Mutating a minibinder against a CarD family regulator

The target was a CarD family transcriptional regulator from Spirochaetia, or possibly one domain of it: MTYFAVNEHVVYPIQGVGEIQAIEKRPFREKQVLYYDIYFETPDMTVMVPVENAESIGLRKIVSSKEALKALELLNKEYEQANTDWKTRNQQNLELLKKGTISDIAQVVKTLYDRSTSKELPIQERKLFDNASKLLIDEVSLALKKSKKDSESMIFEKLEGGKKPVPEQDPELDFDKDLDDDTE

The starting binder had 64 residues: DDEERIERALEFYQNFLFLHFEDLGIDEDEALARFEEAVREFLETGEPLSIPFDPILLFFILNP

A model of the two together, with the target as the first chain:
């Protein structure tokens, strides 16, 4: 009868993973409206969403294990860094999280992780990175049936494996060029 | 502890407003102030409070 079931985990864009705890009718304006009761552990709140409005507000199912693994492979990819300022970049990442596909979330995580390796992120970007990372960890954990700790480890192994440190050999060799009279 | 619950609830609500801001056409500061007042009333009375949003018809309920 309803698209989501009791005890099913769902994703709400930006907010994260919630759990359907009940489906119940409540009166509103003299008619009975059917609601999902959705529990979000952070901030320990229940949100009631009319069943008829759930899709339009962006609620979606947890992705398949295949889709989750595909998103994890996006963490290996290198993205070209935009030449825009951090405020424009932060807004672009917020729009990706608003769209909220697992691929969009993975892109935000990878892009901000890569920037964090060269310079400390501004506070707003750090908060966005932390939120996007939590979204990805929580969904991957459910999709792959792994603990959050194991999922976090998988994600960060992919992030580190997909990004090389600054090439030490090439730049260091050039910068380490001997100031002595090089007779090579 | 209660102030930490209020802060976390406000952050969640602010993200909700951001997500749906263009559809709501409301004053964000006023909406946040009303939401905080409702949360404080809930913590004081223990009575569940609902905050509906037309056209979305959402309710936010703190767990006891």

The site had two neighbouring parts. The binder's second strand paired with the target strand running from Asp44 to Pro50, while its first helix lay against target Tyr12 to Gln15 and reached Leu94 and Lys98. All structures and changes in binding described here came from computation, not experiment. Each mutant was compared with the baseline, the best design up to that point.

Grafting L57A/F60A onto the starting design greatly loosened its predicted grip. Binder Leu57 had rested on target Phe28, and binder Phe60 on target Met45 and Val47. The mutant could not be placed reliably, so lost hydrophobic contact was only a plausible explanation.

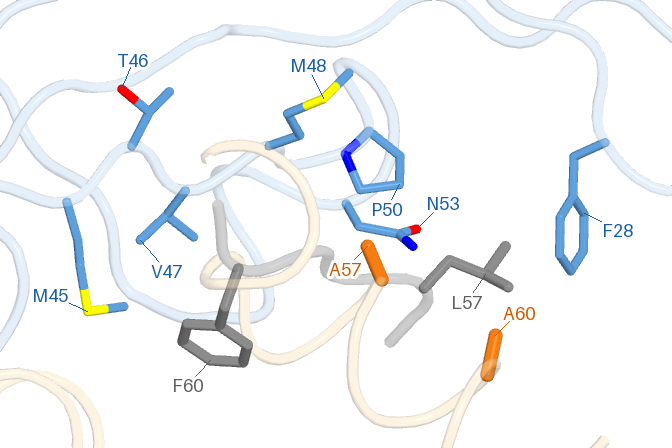
L57A/F60A overlaid on the baseline pose near target Phe28, Met45 and Val47, with old side chains gray, new ones orange and target residues blue. In every panel, a dashed line is a polar contact in that particular model; a bond that most other predictions lack is treated as absent in the text.

The predicted binding outcome for A9I/H20S was a large loss. Binder Ala9 had only grazed target Pro43 and Met45, whereas His20 had hydrogen-bonded to target Tyr12 and touched Ile57. Serine may have been too short to do likewise, but no dependable pose emerged, and either mutation could have been responsible.

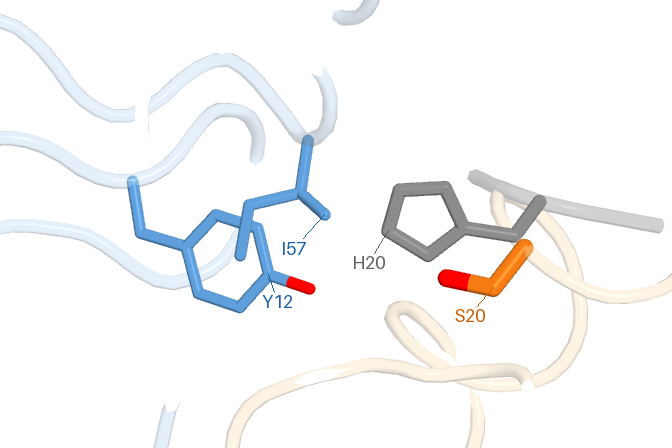
H20S overlaid on the baseline pose beside target Tyr12 and Ile57.

The sequence containing Q14R/F18Y/F53L was predicted to bind far more loosely. Of these binder residues, only Phe18 had made steady contact, with target Ile14 and Leu94. Without a trustworthy model of the complex, the cause remained open.

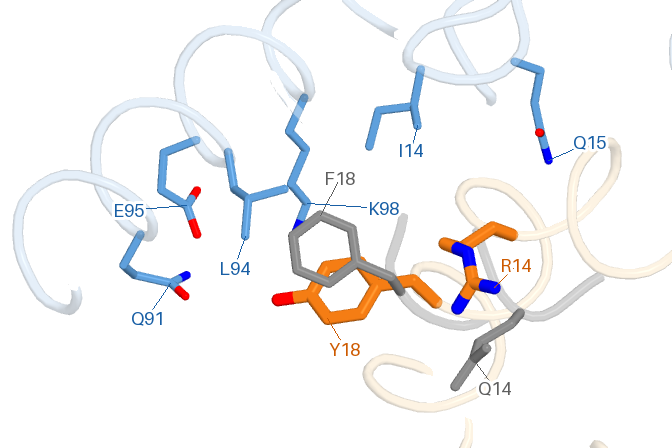
F18Y and Q14R overlaid on the baseline pose near target Ile14, Gln15 and Leu94.

Next came F53L/L57A, which diminished predicted binding. Binder position 53 stayed off the target, while Ala57 lost the leucine's contact with target Phe28 and merely brushed Met48. The hydrogen bond from binder His20 to target Tyr12 also vanished, suggesting a disturbance beyond the strand.

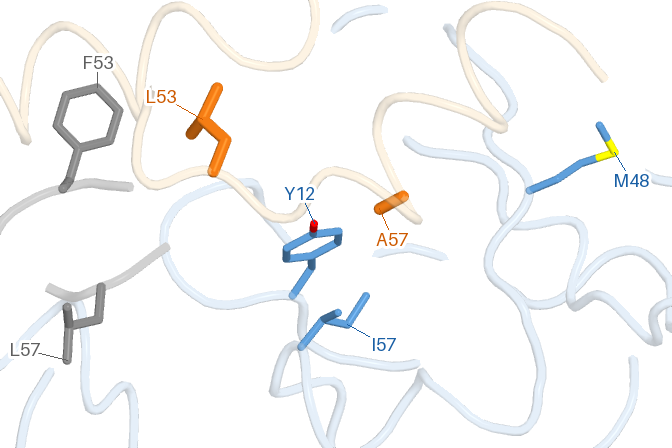
L57A/F53L with the old binder overlaid on the new pose, showing target Tyr12, Met48 and Ile57.

Adding L49I/F53L/L57A to the baseline improved its predicted grip, and this became the new baseline. Binder Ala57 now met target Phe28 and made a backbone hydrogen bond to Tyr35, while binder Phe16 settled against target Tyr12, Gln15 and Val47. Only L49I separated this mutant from the previous one. Since position 49 made no steady target contact, it probably acted through the binder's own packing.

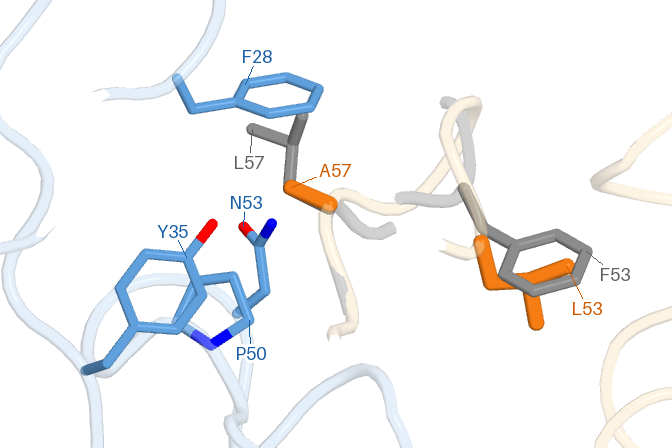
L57A and F53L with target Phe28, Tyr35, Pro50 and Asn53.

For A9M, the computed outcome was a gain, and the mutation was carried forward. Where alanine had scarcely reached target Pro43 and Met45, methionine packed against both. Its long, flexible, nonpolar side chain apparently filled spare room, outweighing the loss of binder Asp54's contact with target Phe28 and salt bridge to Arg29.

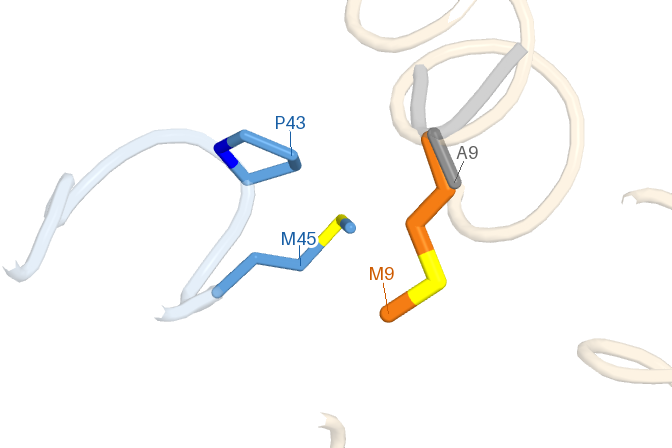
A9M beside target Pro43 and Met45.

The F59E mutant was predicted to bind much more loosely. Binder Phe59 had lain against target Arg26, Phe28, Tyr35 and Met48, pairing with the Met48 backbone. Glutamate kept none of this, probably because a charged side chain suited this largely nonpolar patch poorly.

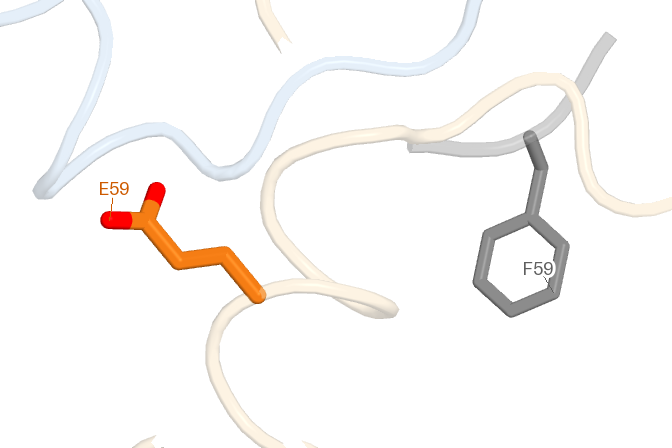
F59E with the old binder overlaid on the new pose.

When I56E was examined, modelled binding was diminished. Binder Ile56 had only skimmed target Pro50, and glutamate made no lasting contact. The cost may have been indirect, as binder Phe59 lost its packing against target Arg26, and binder Ile61 against target Thr46.

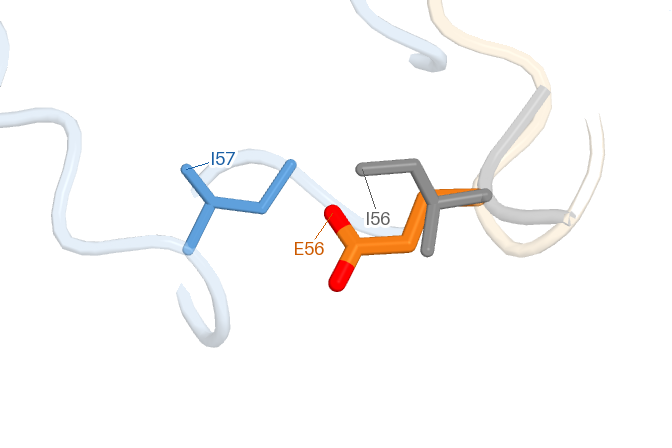
I56E near target Ile57.

Grafting F16Y/F18Y onto the baseline sharply loosened its predicted grip. Binder Tyr18 gained hydrogen bonds to target Gln91 and Glu95, but binder Tyr16 lost target Val47 and barely reached Tyr12 and Gln15. A hydroxyl may have fitted badly at position 16, although F16Y was not tested alone.

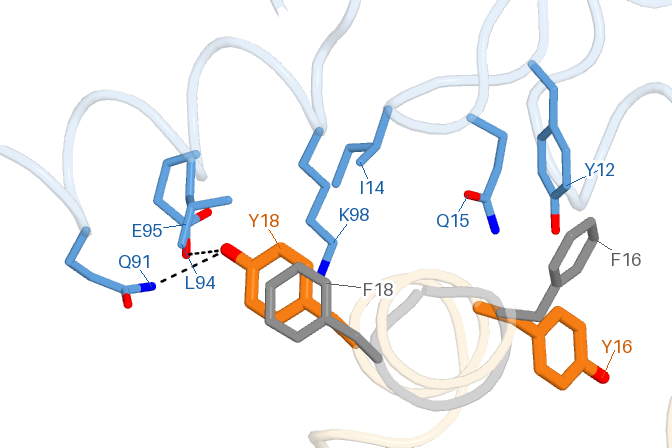
F16Y/F18Y among target Tyr12, Ile14, Gln15, Gln91 and Glu95.

Against the baseline, the predicted outcome for E44A/S50V/I56E was a loss. Binder position 44 stayed clear of the target, Val50 gave up serine's hydrogen bond to target Arg26, and binder Glu56 only grazed target Pro50 and Asn53. I56E had already lost on its own, making it a reasonable suspect.

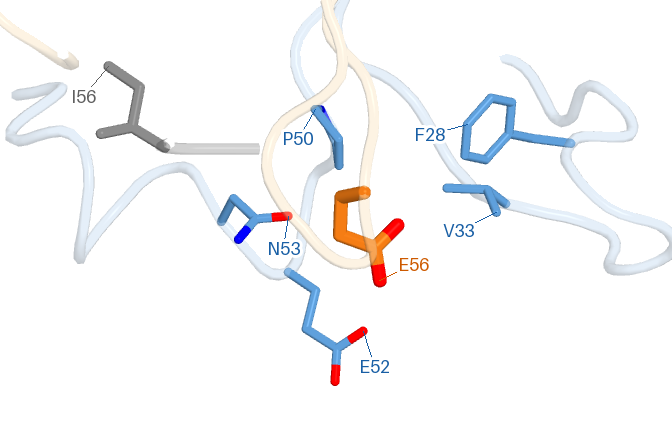
I56E with the old binder overlaid on the new pose, near target Pro50, Glu52 and Asn53.

The sequence containing I26F was expected to bind more loosely. Neither side chain in this binder loop made steady target contact. Binder Glu22 gained a salt bridge to target Lys98 but also approached the like-charged Glu95, so the contacts offered no clear explanation.

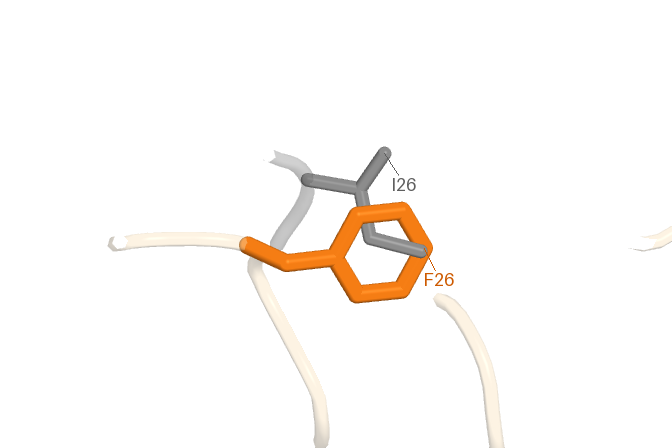
I26F in the binder.

With F18R/F35Y/F59Q, predicted binding was greatly diminished. Binder Arg18 lost the ring's contacts with target Ile14 and Lys98, while binder Tyr35 still touched target Met45. Binder Gln59 kept the backbone pairing and hydrogen-bonded to target Tyr35, but left Arg26 and Phe28. Removing either aromatic ring could have been costly.

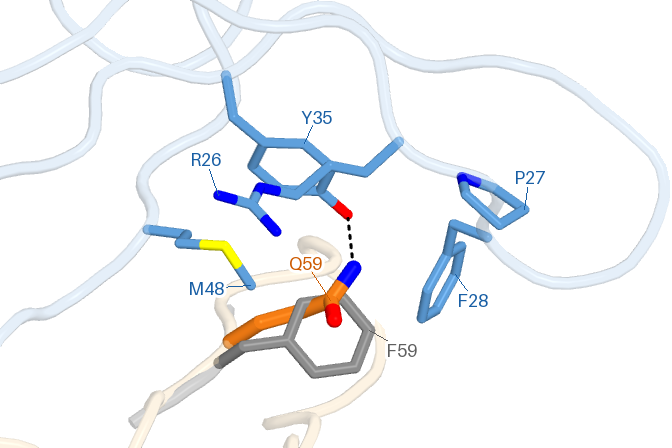
F59Q beside target Arg26, Phe28, Tyr35 and Met48.

Introducing F18Y/F60M greatly weakened the baseline's modelled grip. Binder Tyr18 kept its packing and hydrogen-bonded to target Gln91. Binder Met60 held target Met45 but lost Val47, and binder Phe16 and Phe35 also shed contacts. The ring at position 60 may have supported this whole hydrophobic cluster.

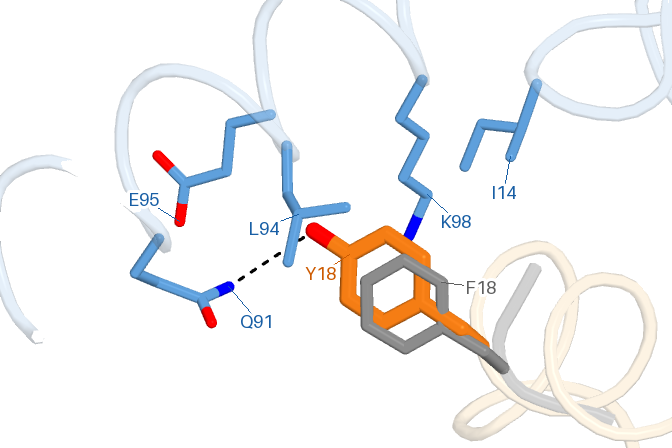
F18Y with target Ile14, Gln91, Leu94 and Lys98.

The computed outcome for I61F was a large loss. Binder Ile61 had paired with the backbone of target Thr46 and packed against Thr46 and Met48. Phenylalanine made no steady contact, and nearby binder Phe59 lost part of its packing. The smaller, beta-branched isoleucine probably suited this strand better.

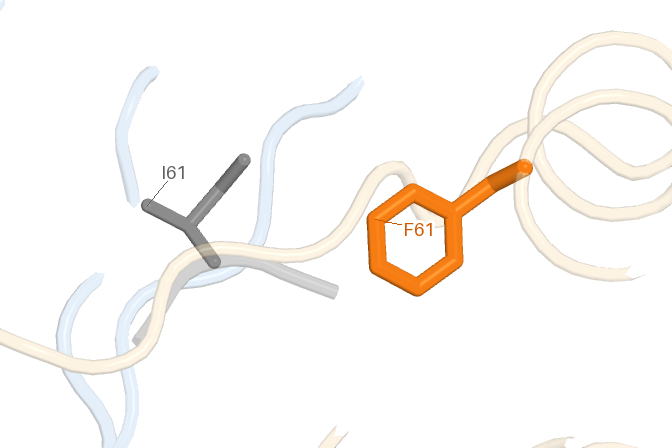
I61F with the old binder overlaid on the new pose.

The sequence carrying F16D was predicted to bind far less tightly. Binder Phe16 had covered target Tyr12, Gln15 and Val47, and the mutant gave no reliable pose. Aspartate presumably both removed that packing and brought a charge that was costly to bury.

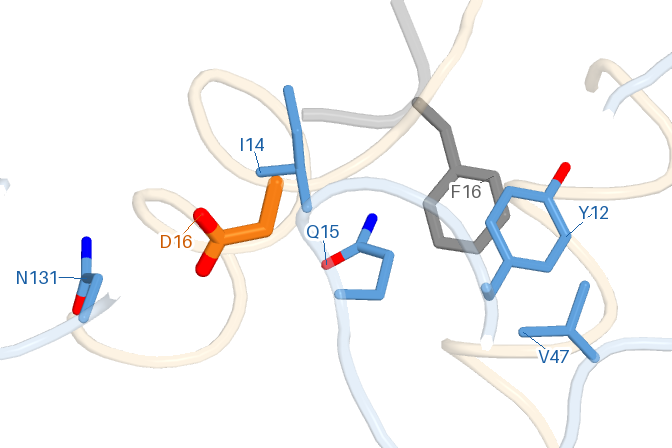
F16D overlaid on the baseline pose near target Tyr12, Gln15 and Val47.

Next came F18Y/S50V, which enhanced predicted binding and joined the baseline. Binder Tyr18 stayed on target Ile14 and traded contact with Lys98 for a hydrogen bond to Gln91. Binder Val50 lost the hydrogen bond to target Arg26, though valine generally favors strands. Neither mutation was isolated, but the result suggested that earlier mutants carrying F18Y had suffered from their other changes.

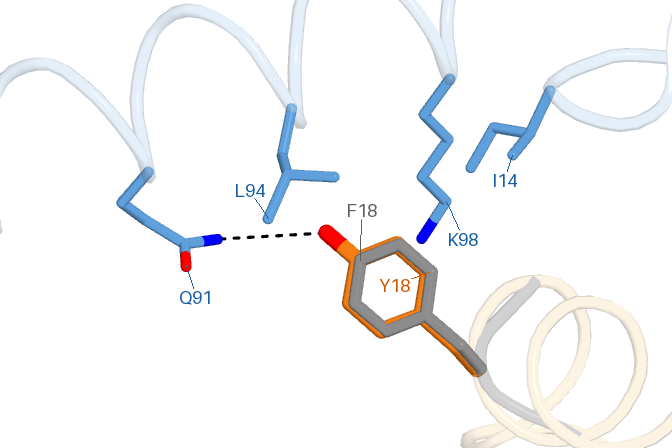
F18Y beside target Ile14, Gln91, Leu94 and Lys98.

Grafting R8N/M9A/A33R onto this baseline greatly loosened its predicted grip. Binder Asn8 packed against target Pro43, which arginine had only brushed, and binder Arg33 made no steady contact. Binder Ala9 kept target Met45 but lost Pro43, while binder Phe16 and Phe35 also lost packing. Undoing A9M probably contributed.

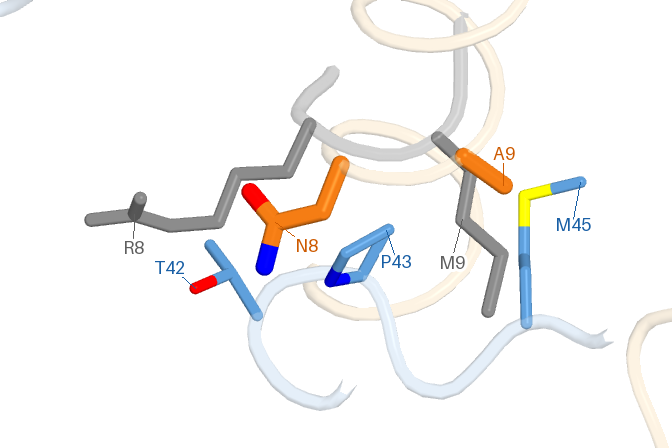
M9A and R8N near target Thr42, Pro43 and Met45.

For F60A, the predicted outcome was a large loss. Alanine reached neither target Met45 nor Val47, and binder Phe16 came away from target Tyr12, Gln15 and Val47. A new salt bridge from binder Arg5 to target Asp44 did not compensate. This single mutation supported the idea that Phe60 anchored the surrounding cluster.

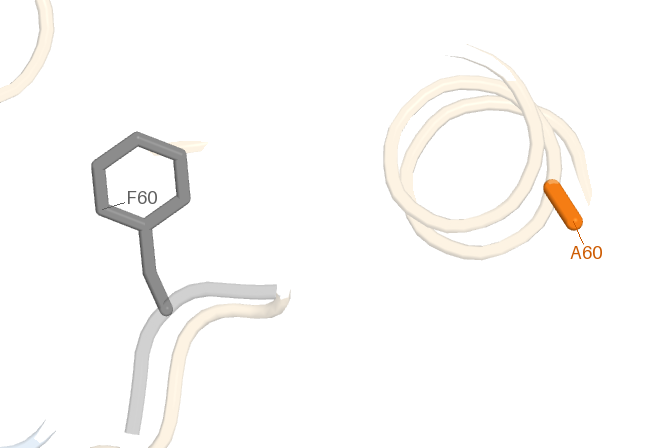
F60A with the old binder overlaid on the new pose.

The best design carried A9M/F18Y/L49I/S50V/F53L/L57A. Its interface was modelled with confidence, and it was predicted to bind far better than the start: DDEERIERMLEFYQNFLYLHFEDLGIDEDEALARFEEAVREFLETGEPIVIPLDPIALFFILNP

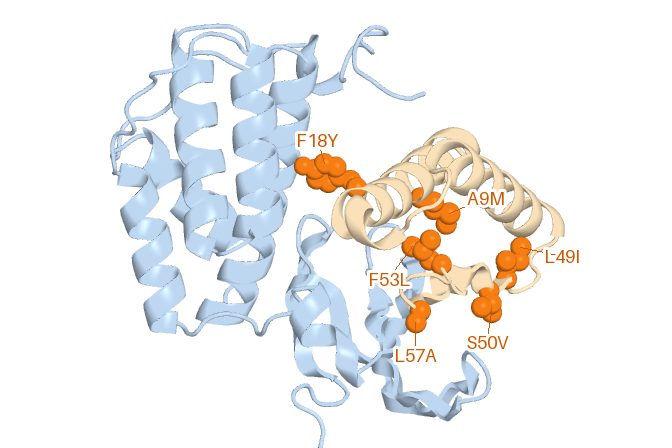
The final complex, with the target pale blue, the binder pale orange and the mutated side chains as orange spheres.

Overall, the predictions favored a hydrophobic binder strand paired with the backbone of target Thr46 and Met48. Along it, they preferred Phe59 against target Phe28 and Tyr35, Phe60 over target Met45 and Val47, and isoleucine at binder position 61. On the binder's helix, they favored Met9 reaching target Pro43 and Met45, and Phe16 against target Tyr12, Gln15 and Val47. Binder position 18 suited an aromatic ring on target Ile14, with room for a hydroxyl toward Gln91. Binder Phe12, Leu19, His20, Leu58 and Leu62 also carried the interface, though none was mutated alone.

The predictions disfavored acidic residues at binder positions 16, 56 and 59, a smaller side chain at 60 and a bulky ring at 61. Alanine at 57 was favored only in the company of L49I, so residues away from the interface mattered too. New hydrogen bonds and salt bridges did not rescue mutants that lost the central hydrophobic packing.